Mutating an antibody Fv against the response regulator RegX3

A lone histidine sits among leucines and tyrosines on a mostly helical surface of the target, RegX3, an OmpR-family response regulator from Paenibacillus. All structures and binding outcomes described here were computed, not measured.

Target sequence: MDILSTKPIILDNHCYIDIDQSILMKNGLPFSLSRLELRLLQRLAYNLDETVPLLSIYKFMWLSEENIDLHLLYVYINRVRKKIEDHPRKPRFIISVRGTGYMLRSYSSEKS

Starting Fv: VH: QITLKESGPTLVKPTQTLTLTCTFSGFSVDDIETMLSWIRQPPGKALEWLASIHWLDLKQYNPSLKSRLTVTKDTSKNQVVLTMTNMDPVDTATYYCARMKTPSFDYWGQGTLVTVSS VL: DIQMTQSPSSLSTSVGDRVTITCRASQDDDVVVAWYQQKPGKAPKLLIYDNDSLQSGVASRFSGSGSGTDFTFTISSLQPEDVATYFCQQVTRGINTFGQGTKLEIK

Co-folded model of the target and the binder:
């Protein structure tokens, strides 16, 4: 999947991301995504169902390798989890992987 | 249960180097969303952040004190260590270890008062 | 560095009153604020994070709001146990700064 792709990112039967409109559709309800929230999801979706290293996510979101500020990344992870997860404290879409980074999981049959 | 406990000397002479150890339990420093931080508070004054460390060995220091500070970790012992050089009486403060679940400090140690006096 | 200017420096009010404390960031640089309560001889306790999110186990009378450079902490109905000093805190580019505190007392 091309990072610059405008195709929808499909996560399960009830959850997808419309990149062109910067909208998350969750259970038939639209949620607005900020520019950085969308960039976070796009970076993870480029390697859907694979772990993305923490610094690789940061570099994509802020286009910088200097003065790394990981607190901002965590703020955006938390904000996106509040929108995408049924239970943000028990995430099933945006998974933290100890010692490495994050993974965006898909539960779509099209992915299998 | 999450705990943090500061240990080290309570009395230091001017020009000496302070070394403080934070021993923590109930969480791991290799949690990608967690940092360990040192924060101090002079008696009756505001909190002042000193340093933070992430398991990727990313370290951040208060710019006004950076030349005097070193933070390191020992994950096998669940410890984070602060070293602060060239202590002065104005550095008298309670020193706290805190867990940063970015962007906020959700768990704090009880603090240790360090007095700098001849 | 982003300076956090907190006001008022002290406040004396009555049980049941609404309390409002403000912090202003010296510049608008995607500042995200947390609010802490500190009682004498104790470490700070986190109340509000990410501008307006209530920390687990914290009473619902505490709230936060704001964006840009202006941030507000509110106690909807002051209780006797809320006597403390309150601080704001932000982190930007890995640099943490705290407001100077607001000492809250009951008349």
């Amino acid at each position: 999947m091309d990072i610059l792709s405008t195709k929808p990112i499909i996560l399960d039967n009830h959850c997808y991301i419309d990149i062109d409109q910067s909208i998350l559709m969750k259970n038939g309800l639209p949620f607005s995504l900020s520019r950085l929230e969308l960039r976070l999801l796009q970076r993870l979706a480029y390697n859907l169902d694979e772990t993305v290293p923490l610094l690789s996510i940061y570099k994509f979101m802020w286009l910088s390798e200097e003065n790394i500020d990981l607190h901002l990344l965590y703020v955006y992870i938390n904000r996106v989890r509040k929108k995408i997860e049924d239970h943000p404290r028990k995430p099933r879409f945006i998974i933290s992987v100890r010692g490495t980074g994050y993974m965006l999981r898909s539960y779509s049959s099209e992915k299998s | 249960q999450i705990t943090l406990k500061e240990s080290g000397p309570t009395l230091v002479k001017p020009t000496q180097t302070l070394t403080l150890t934070c021993t923590f339990s109930g969480f791991s420093v290799d949690d990608i969303e967690t940092m360990l931080s040192w924060i101090r508070q002079p008696p009756g004054k505001a909190l002042e952040w000193l340093a933070s460390i992430h398991w990727l060995d990313l370290k951040q220091y208060n710019p006004s004190l950076k030349s005097r500070l070193t933070v390191t970790k020992d994950t096998s012992k669940n410890q984070v260590v602060l070293t602060m050089t060239n202590m002065d009486p104005v550095d008298t403060a309670t020193y706290y270890c805190a867990r940063m679940k970015t962007p906020s400090f959700d768990y704090w140690g009880q603090g240790t008062l360090v007095t700098v006096s001849s | 560095d982003i300076q956090m200017t907190q006001s008022p420096s002290s406040l004396s009010t009555s049980v049941g009153d609404r309390v409002t404390i403000t912090c202003r960031a010296s510049q608008d640089d995607d500042v995200v604020v947390a609010w802490y309560q500190q009682k004498p001889g104790k470490a700070p306790k986190l109340l509000i994070y990410d501008n307006d999110s209530l920390q687990s186990g914290v009473a619902s009378r505490f709230s936060g709001s704001g964006s840009g450079t202006d941030f507000t902490f509110t106690i909807s109905s002051l209780q006797p146990e809320d006597v403390a000093t309150y601080f704001c805190q932000q982190v930007t580019r890995g640099i943490n700064t705290f407001g100077q505190g607001t000492k809250l007392e009951i008349k």

Numbering runs sequentially along each chain. Binder residues are labelled VH or VL, and unlabelled residues belong to the target. Each round began from the best design so far.

Round 1. The mutations evaluated were VH I32N, E33R and P103R, and the result was a looser predicted binder than the starting design. VH I32 had rested against S96, G99, G101 and Y102, VH E33 had formed a salt bridge with R81, and VH P103 had touched V75. The variant could not be placed reliably, perhaps because it lost hydrophobic surface and put positive charge near R81.

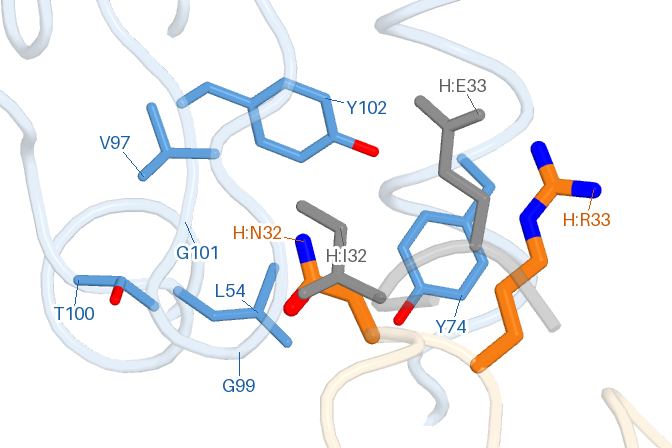
VH I32N and E33R near Y74, G99 and Y102, with old side chains in gray, new ones in orange and target residues in blue. Here and below, any dashes link polar atoms that lie close in one sampled model; some don't hold up in repeat predictions, and the text doesn't count them.

Round 2. VH E33G, Q60L and P103E with VL D50Y: predicted to be unfavorable. No dependable binding position emerged. Removing the acidic partners of R81 (VH E33) and R79 (VL D50) may have spoiled the match to these basic residues.

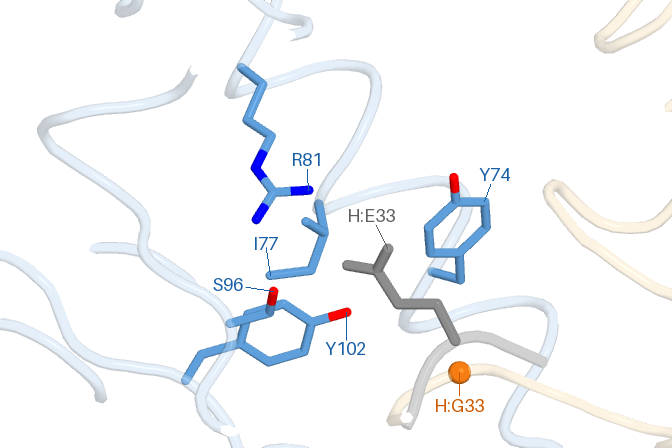
VH E33G near Y74, R81 and Y102, with the variant laid onto the earlier pose.

Round 3. With VH Q60H and VL T92I, the modelled Fv appeared to bind more tightly, and both were kept. VH H60 only grazed I68 and H71, and VL I92 stayed marginal to D69, so their contacts explained little. Elsewhere, VL D30 gained a hydrogen bond to Y76.

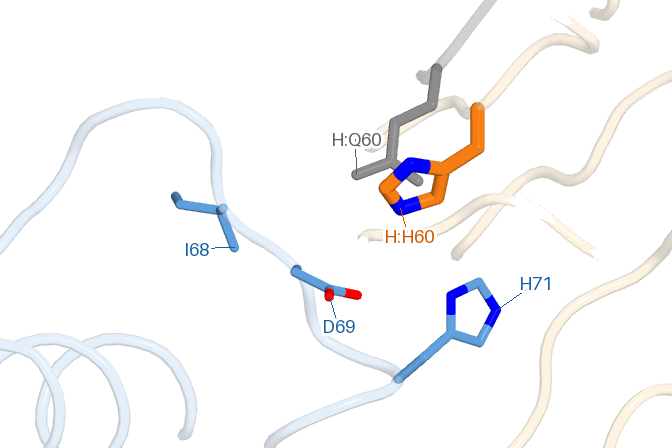
VH Q60H beside I68, D69 and H71.

Round 4. For the Fv carrying VH L58Y with VL V91Y and R93P, predicted association was favored over the best design so far. In CDR-L3, VL V91 had touched only H71, whereas tyrosine also reached D69, L72 and V75, hydrogen bonding to D69 and the L72 backbone. A hydroxyl-bearing ring plausibly suited this partly polar, partly hydrophobic patch. VH Y58 added I68 to the existing L70 contact, and VL P93 traded a backbone hydrogen bond to D69 for packing against L72. All three were carried forward.

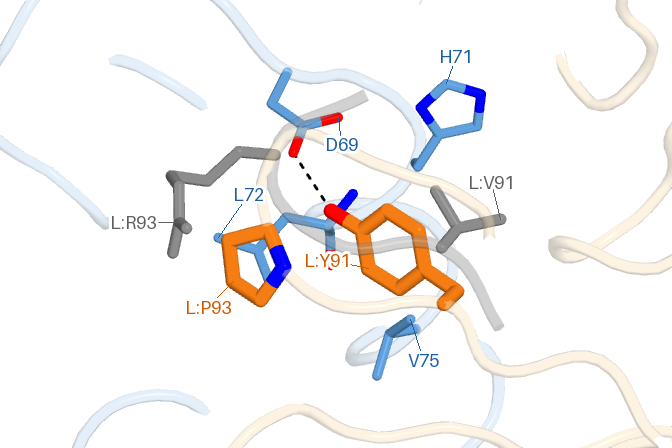
VL V91Y and R93P with D69, H71, L72 and V75.

Round 5. VH H60T with VL P93N greatly weakened predicted binding. VH H60, by now settled against D69 and H71, gave way to a threonine with no lasting contact, while VL N93 lost the proline's hold on L72. Both polar replacements probably filled their spaces less well.

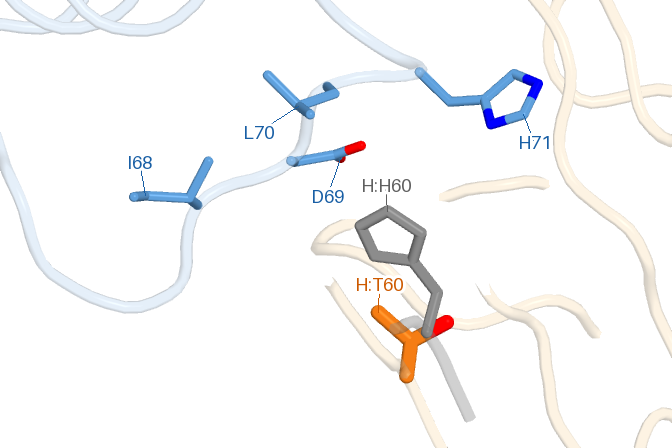
VH H60T near I68, D69, L70 and H71.

Round 6. The pair evaluated was VH S52I and VL Y91S, giving a far looser predicted binder with no trustworthy placement. VH S52 had merely skirted H71. Serine could hardly span the surface from D69 to V75 as VL Y91 had, although the bulkier VH I52 may also have interfered.

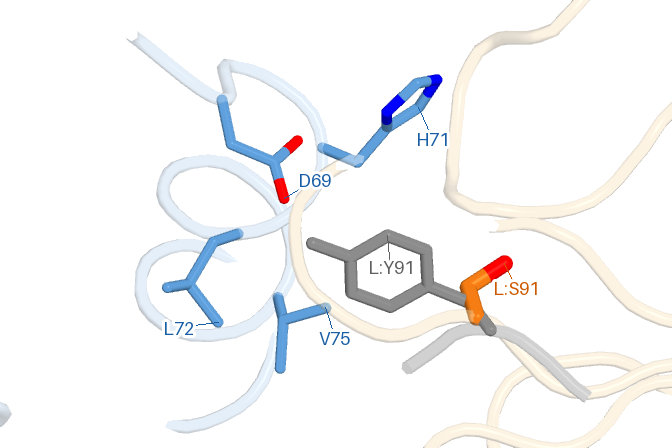
VL Y91S near D69, H71, L72 and V75, superimposed on the earlier pose.

Round 7. VH D31Q with VL N96P: strongly unfavorable in the prediction. VH position 31 hardly reached R98 before or after, and VL position 96 lost only a faint touch on H71. These contacts did not explain the drop, though proline may have strained CDR-L3.

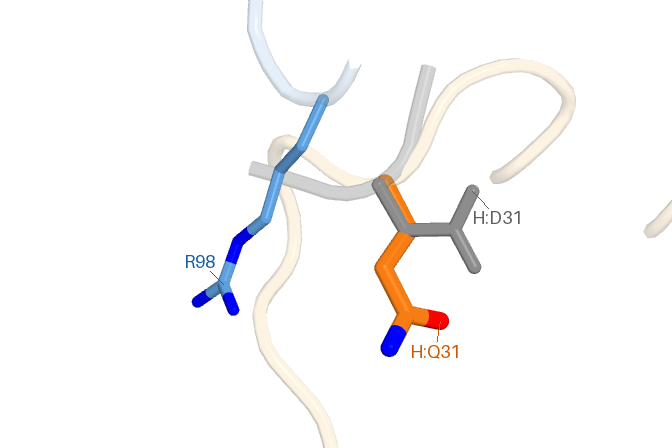
VH D31Q beside R98.

Round 8. With VH I32Y and VL V32L, D50Q and Y91P, the modelled Fv appeared to bind far less tightly, and its position became uncertain. Proline lacked the ring and hydroxyl that VL Y91 had used, and tyrosine may have crowded the spot VH I32 occupied beside G99 and G101. The other mutations altered residues touching V75 and K82, so no single cause stood out.

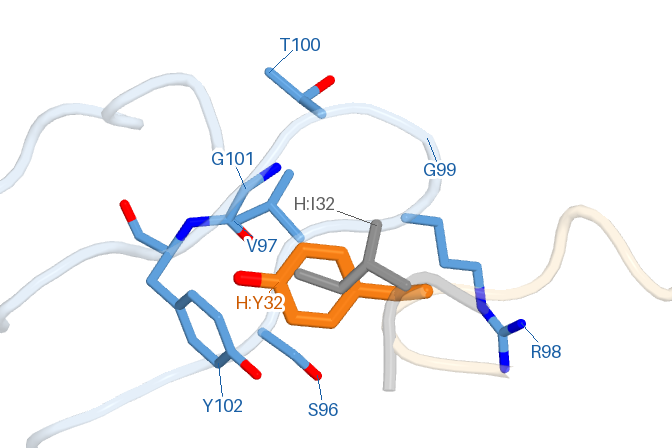
VH I32Y near S96, G99, G101 and Y102, superimposed on the earlier pose.

Round 9. For the Fv carrying VH M35A and H54K, predicted association was heavily disfavored. VH M35 had lain against L70, H71 and Y74, while VH H54 had touched L70 and hydrogen bonded to Y74. No reliable complex resulted, possibly because a charged lysine was a poor neighbor for L70.

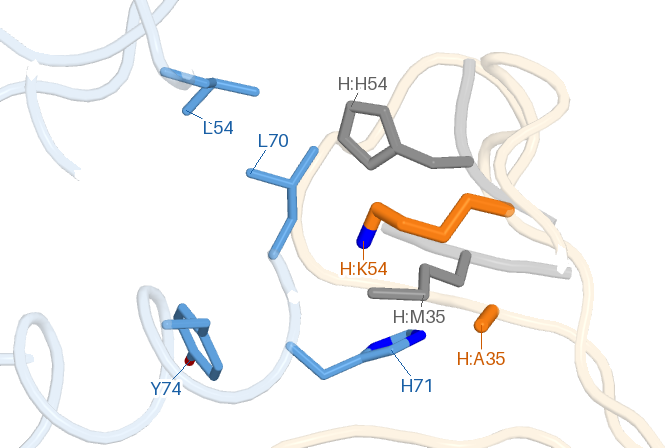
VH H54K and M35A with target L54, L70, H71 and Y74.

Round 10. VH D31T, H54F, W55Y and H60Q sharply weakened predicted binding and left the binding mode unresolved. VH D31 had been peripheral, but the three CDR-H2 residues had met L70, Y74, G99, D69 and H71. Changing their shapes together may have disturbed that loop's fit.

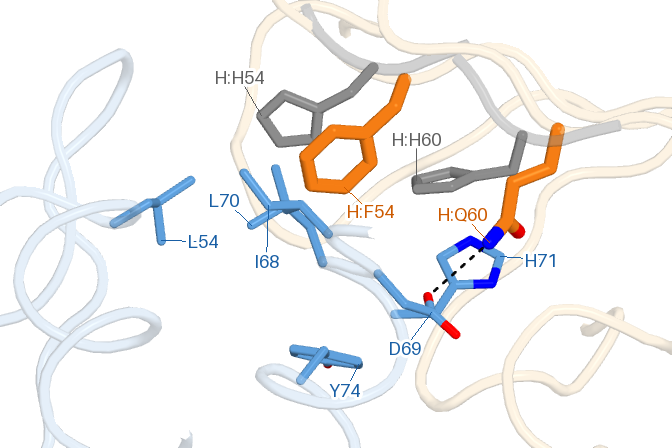
VH H60Q and H54F near D69, L70, H71 and Y74.

Round 11. Under evaluation were VH H54L and P103G, which gave a tighter predicted binder and were kept. VH L54 retained the L70 contact without the hydrogen bond to Y74. VH G103 exchanged packing against H71 and V75 for a backbone hydrogen bond to H71, perhaps helped by glycine's flexibility. The Fv shifted, bringing VH I32 onto L70 and Y74 while VH S28 and D30 released R98.

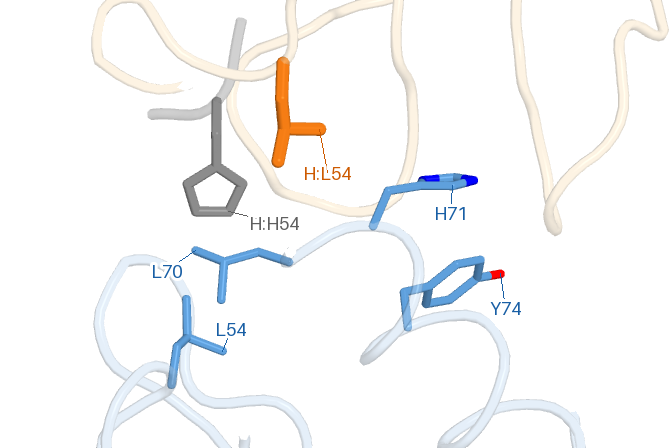
VH H54L with target L54, L70, H71 and Y74.

Round 12. VH K101Y and T102L in CDR-H3: predicted to be favorable, and both retained. VH L102 kept the threonine's contact with N78 and added Y74, whose ring likely suited the longer nonpolar side chain. VH Y101 only brushed H71 and Y74, but the two contributions were not separated.

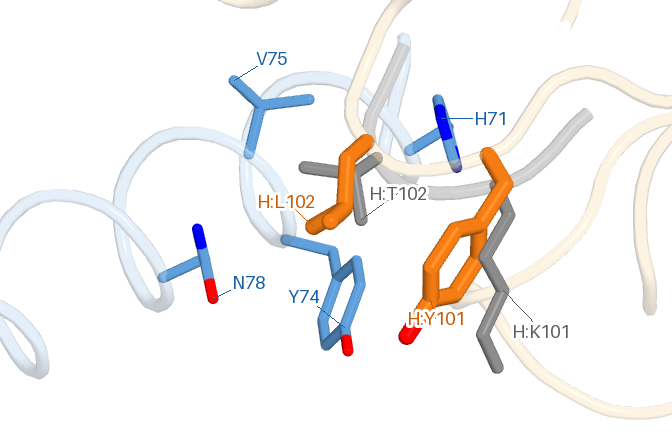
VH T102L and K101Y near H71, Y74, V75 and N78.

Round 13. With VH H60S and L102G, the modelled Fv appeared to bind much less tightly. Serine lost the histidine's hydrogen bond to the I68 backbone and its packing against D69, while glycine had no side chain to cover Y74 and N78. VH I32 slid back toward G99, suggesting that the larger residues had helped hold the Fv in place.

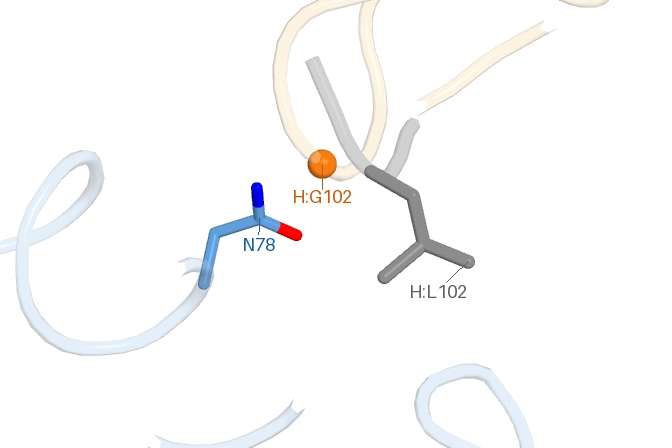
VH L102G beside N78, with the old binder laid onto the new pose.

Round 14. For the Fv carrying VH T34I and M100L with VL V31P, predicted association was on par with the best design so far, which stayed unchanged. Both VH positions met H71 much as before. VL position 31 bonded to R79 through its backbone, an interaction that proline preserved.

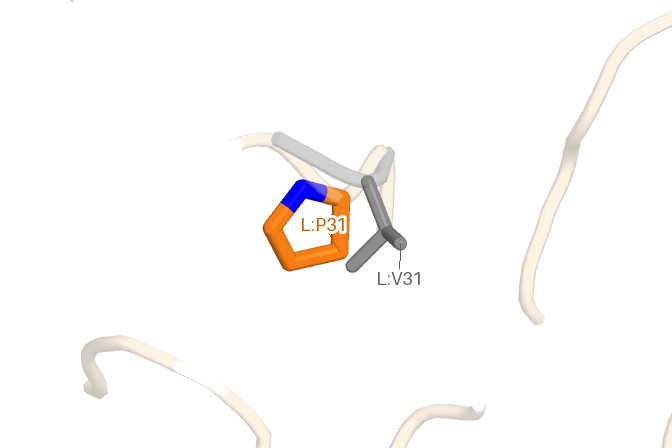
VL V31P, with no target residue near enough to draw.

Round 15. VH L54F and L102I with VL D30N and Y91F greatly weakened predicted binding. VL D30 had formed a salt bridge with R79 and hydrogen bonds to S34, Y76 and the L36 backbone, and neutral asparagine kept none of them. VL F91 still packed but lacked the hydroxyl for hydrogen bonding. These polar losses probably mattered, although VH F54 also lost H71 and VH I102 exchanged Y74 for V75.

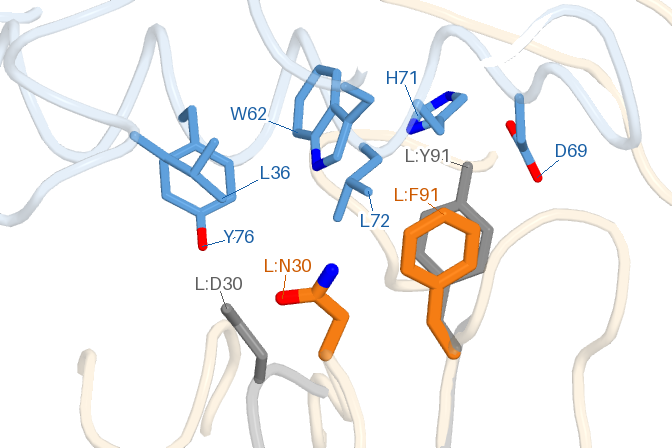
VL Y91F and D30N near L36, D69, L72 and Y76, with the old binder laid onto the new pose.

Round 16. The set evaluated was VH T34I, M35A and M100L with VL N96I, and it gave a tighter predicted binder, which was adopted. VH I34 and L100 met H71 as their predecessors had, while VH A35 gave up that contact and VL I96 made no steady one. VL V32 gained L72, but VH L54 lost L70 and VL Y91 lost its bond to the L72 backbone. The contacts did not account for the improvement.

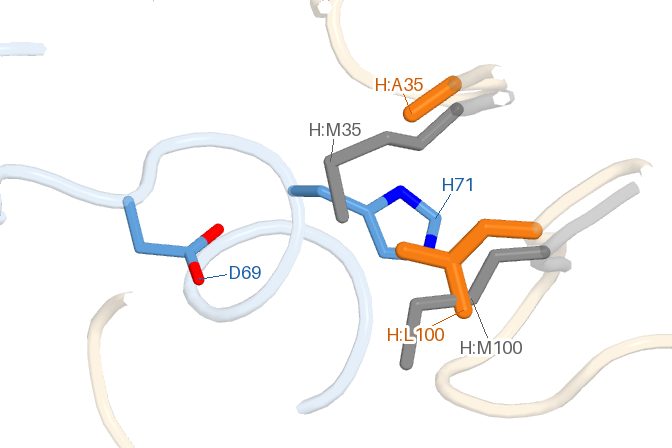
VH M100L and M35A near D69 and H71.

The best design overall came from round 16 and was predicted to bind far better than the start, with a confidently modelled interface. It combined the mutations of rounds 3, 4, 11, 12 and 16.

Final Fv: VH: QITLKESGPTLVKPTQTLTLTCTFSGFSVDDIEIALSWIRQPPGKALEWLASILWLDYKHYNPSLKSRLTVTKDTSKNQVVLTMTNMDPVDTATYYCARLYLGSFDYWGQGTLVTVSS VL: DIQMTQSPSSLSTSVGDRVTITCRASQDDDVVVAWYQQKPGKAPKLLIYDNDSLQSGVASRFSGSGSGTDFTFTISSLQPEDVATYFCQQYIPGIITFGQGTKLEIK

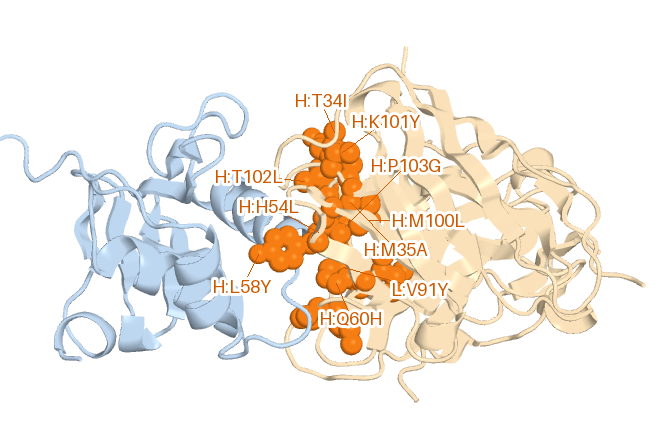
The whole final complex, with the target in pale blue, the binder in pale orange and side chains that differ from the start as orange spheres.

The predictions favored a binder that surrounded the target's H71, with backbone hydrogen bonds from VH I32, E33, L102 and G103 and packing from VH L100 and VL Y91. Around it, they favored aliphatic side chains at VH 32 and 102 against Y74, tyrosine at VH 58 against I68 and L70, and compact nonpolar residues at VL 32 and 93 against L72. Histidine at VH 60 and tyrosine at VL 91 suited the surface around D69, while aspartates at VL 29, 30 and 50 matched the basic edge formed by R35 and R79.

The predictions disfavored variants that replaced VH H60 or VL Y91, removed the acids at VH 33, VL 30 or VL 50, put lysine or phenylalanine at VH 54, or placed a charge at VH 103. Because every round combined mutations, these preferences for individual positions remain inferences.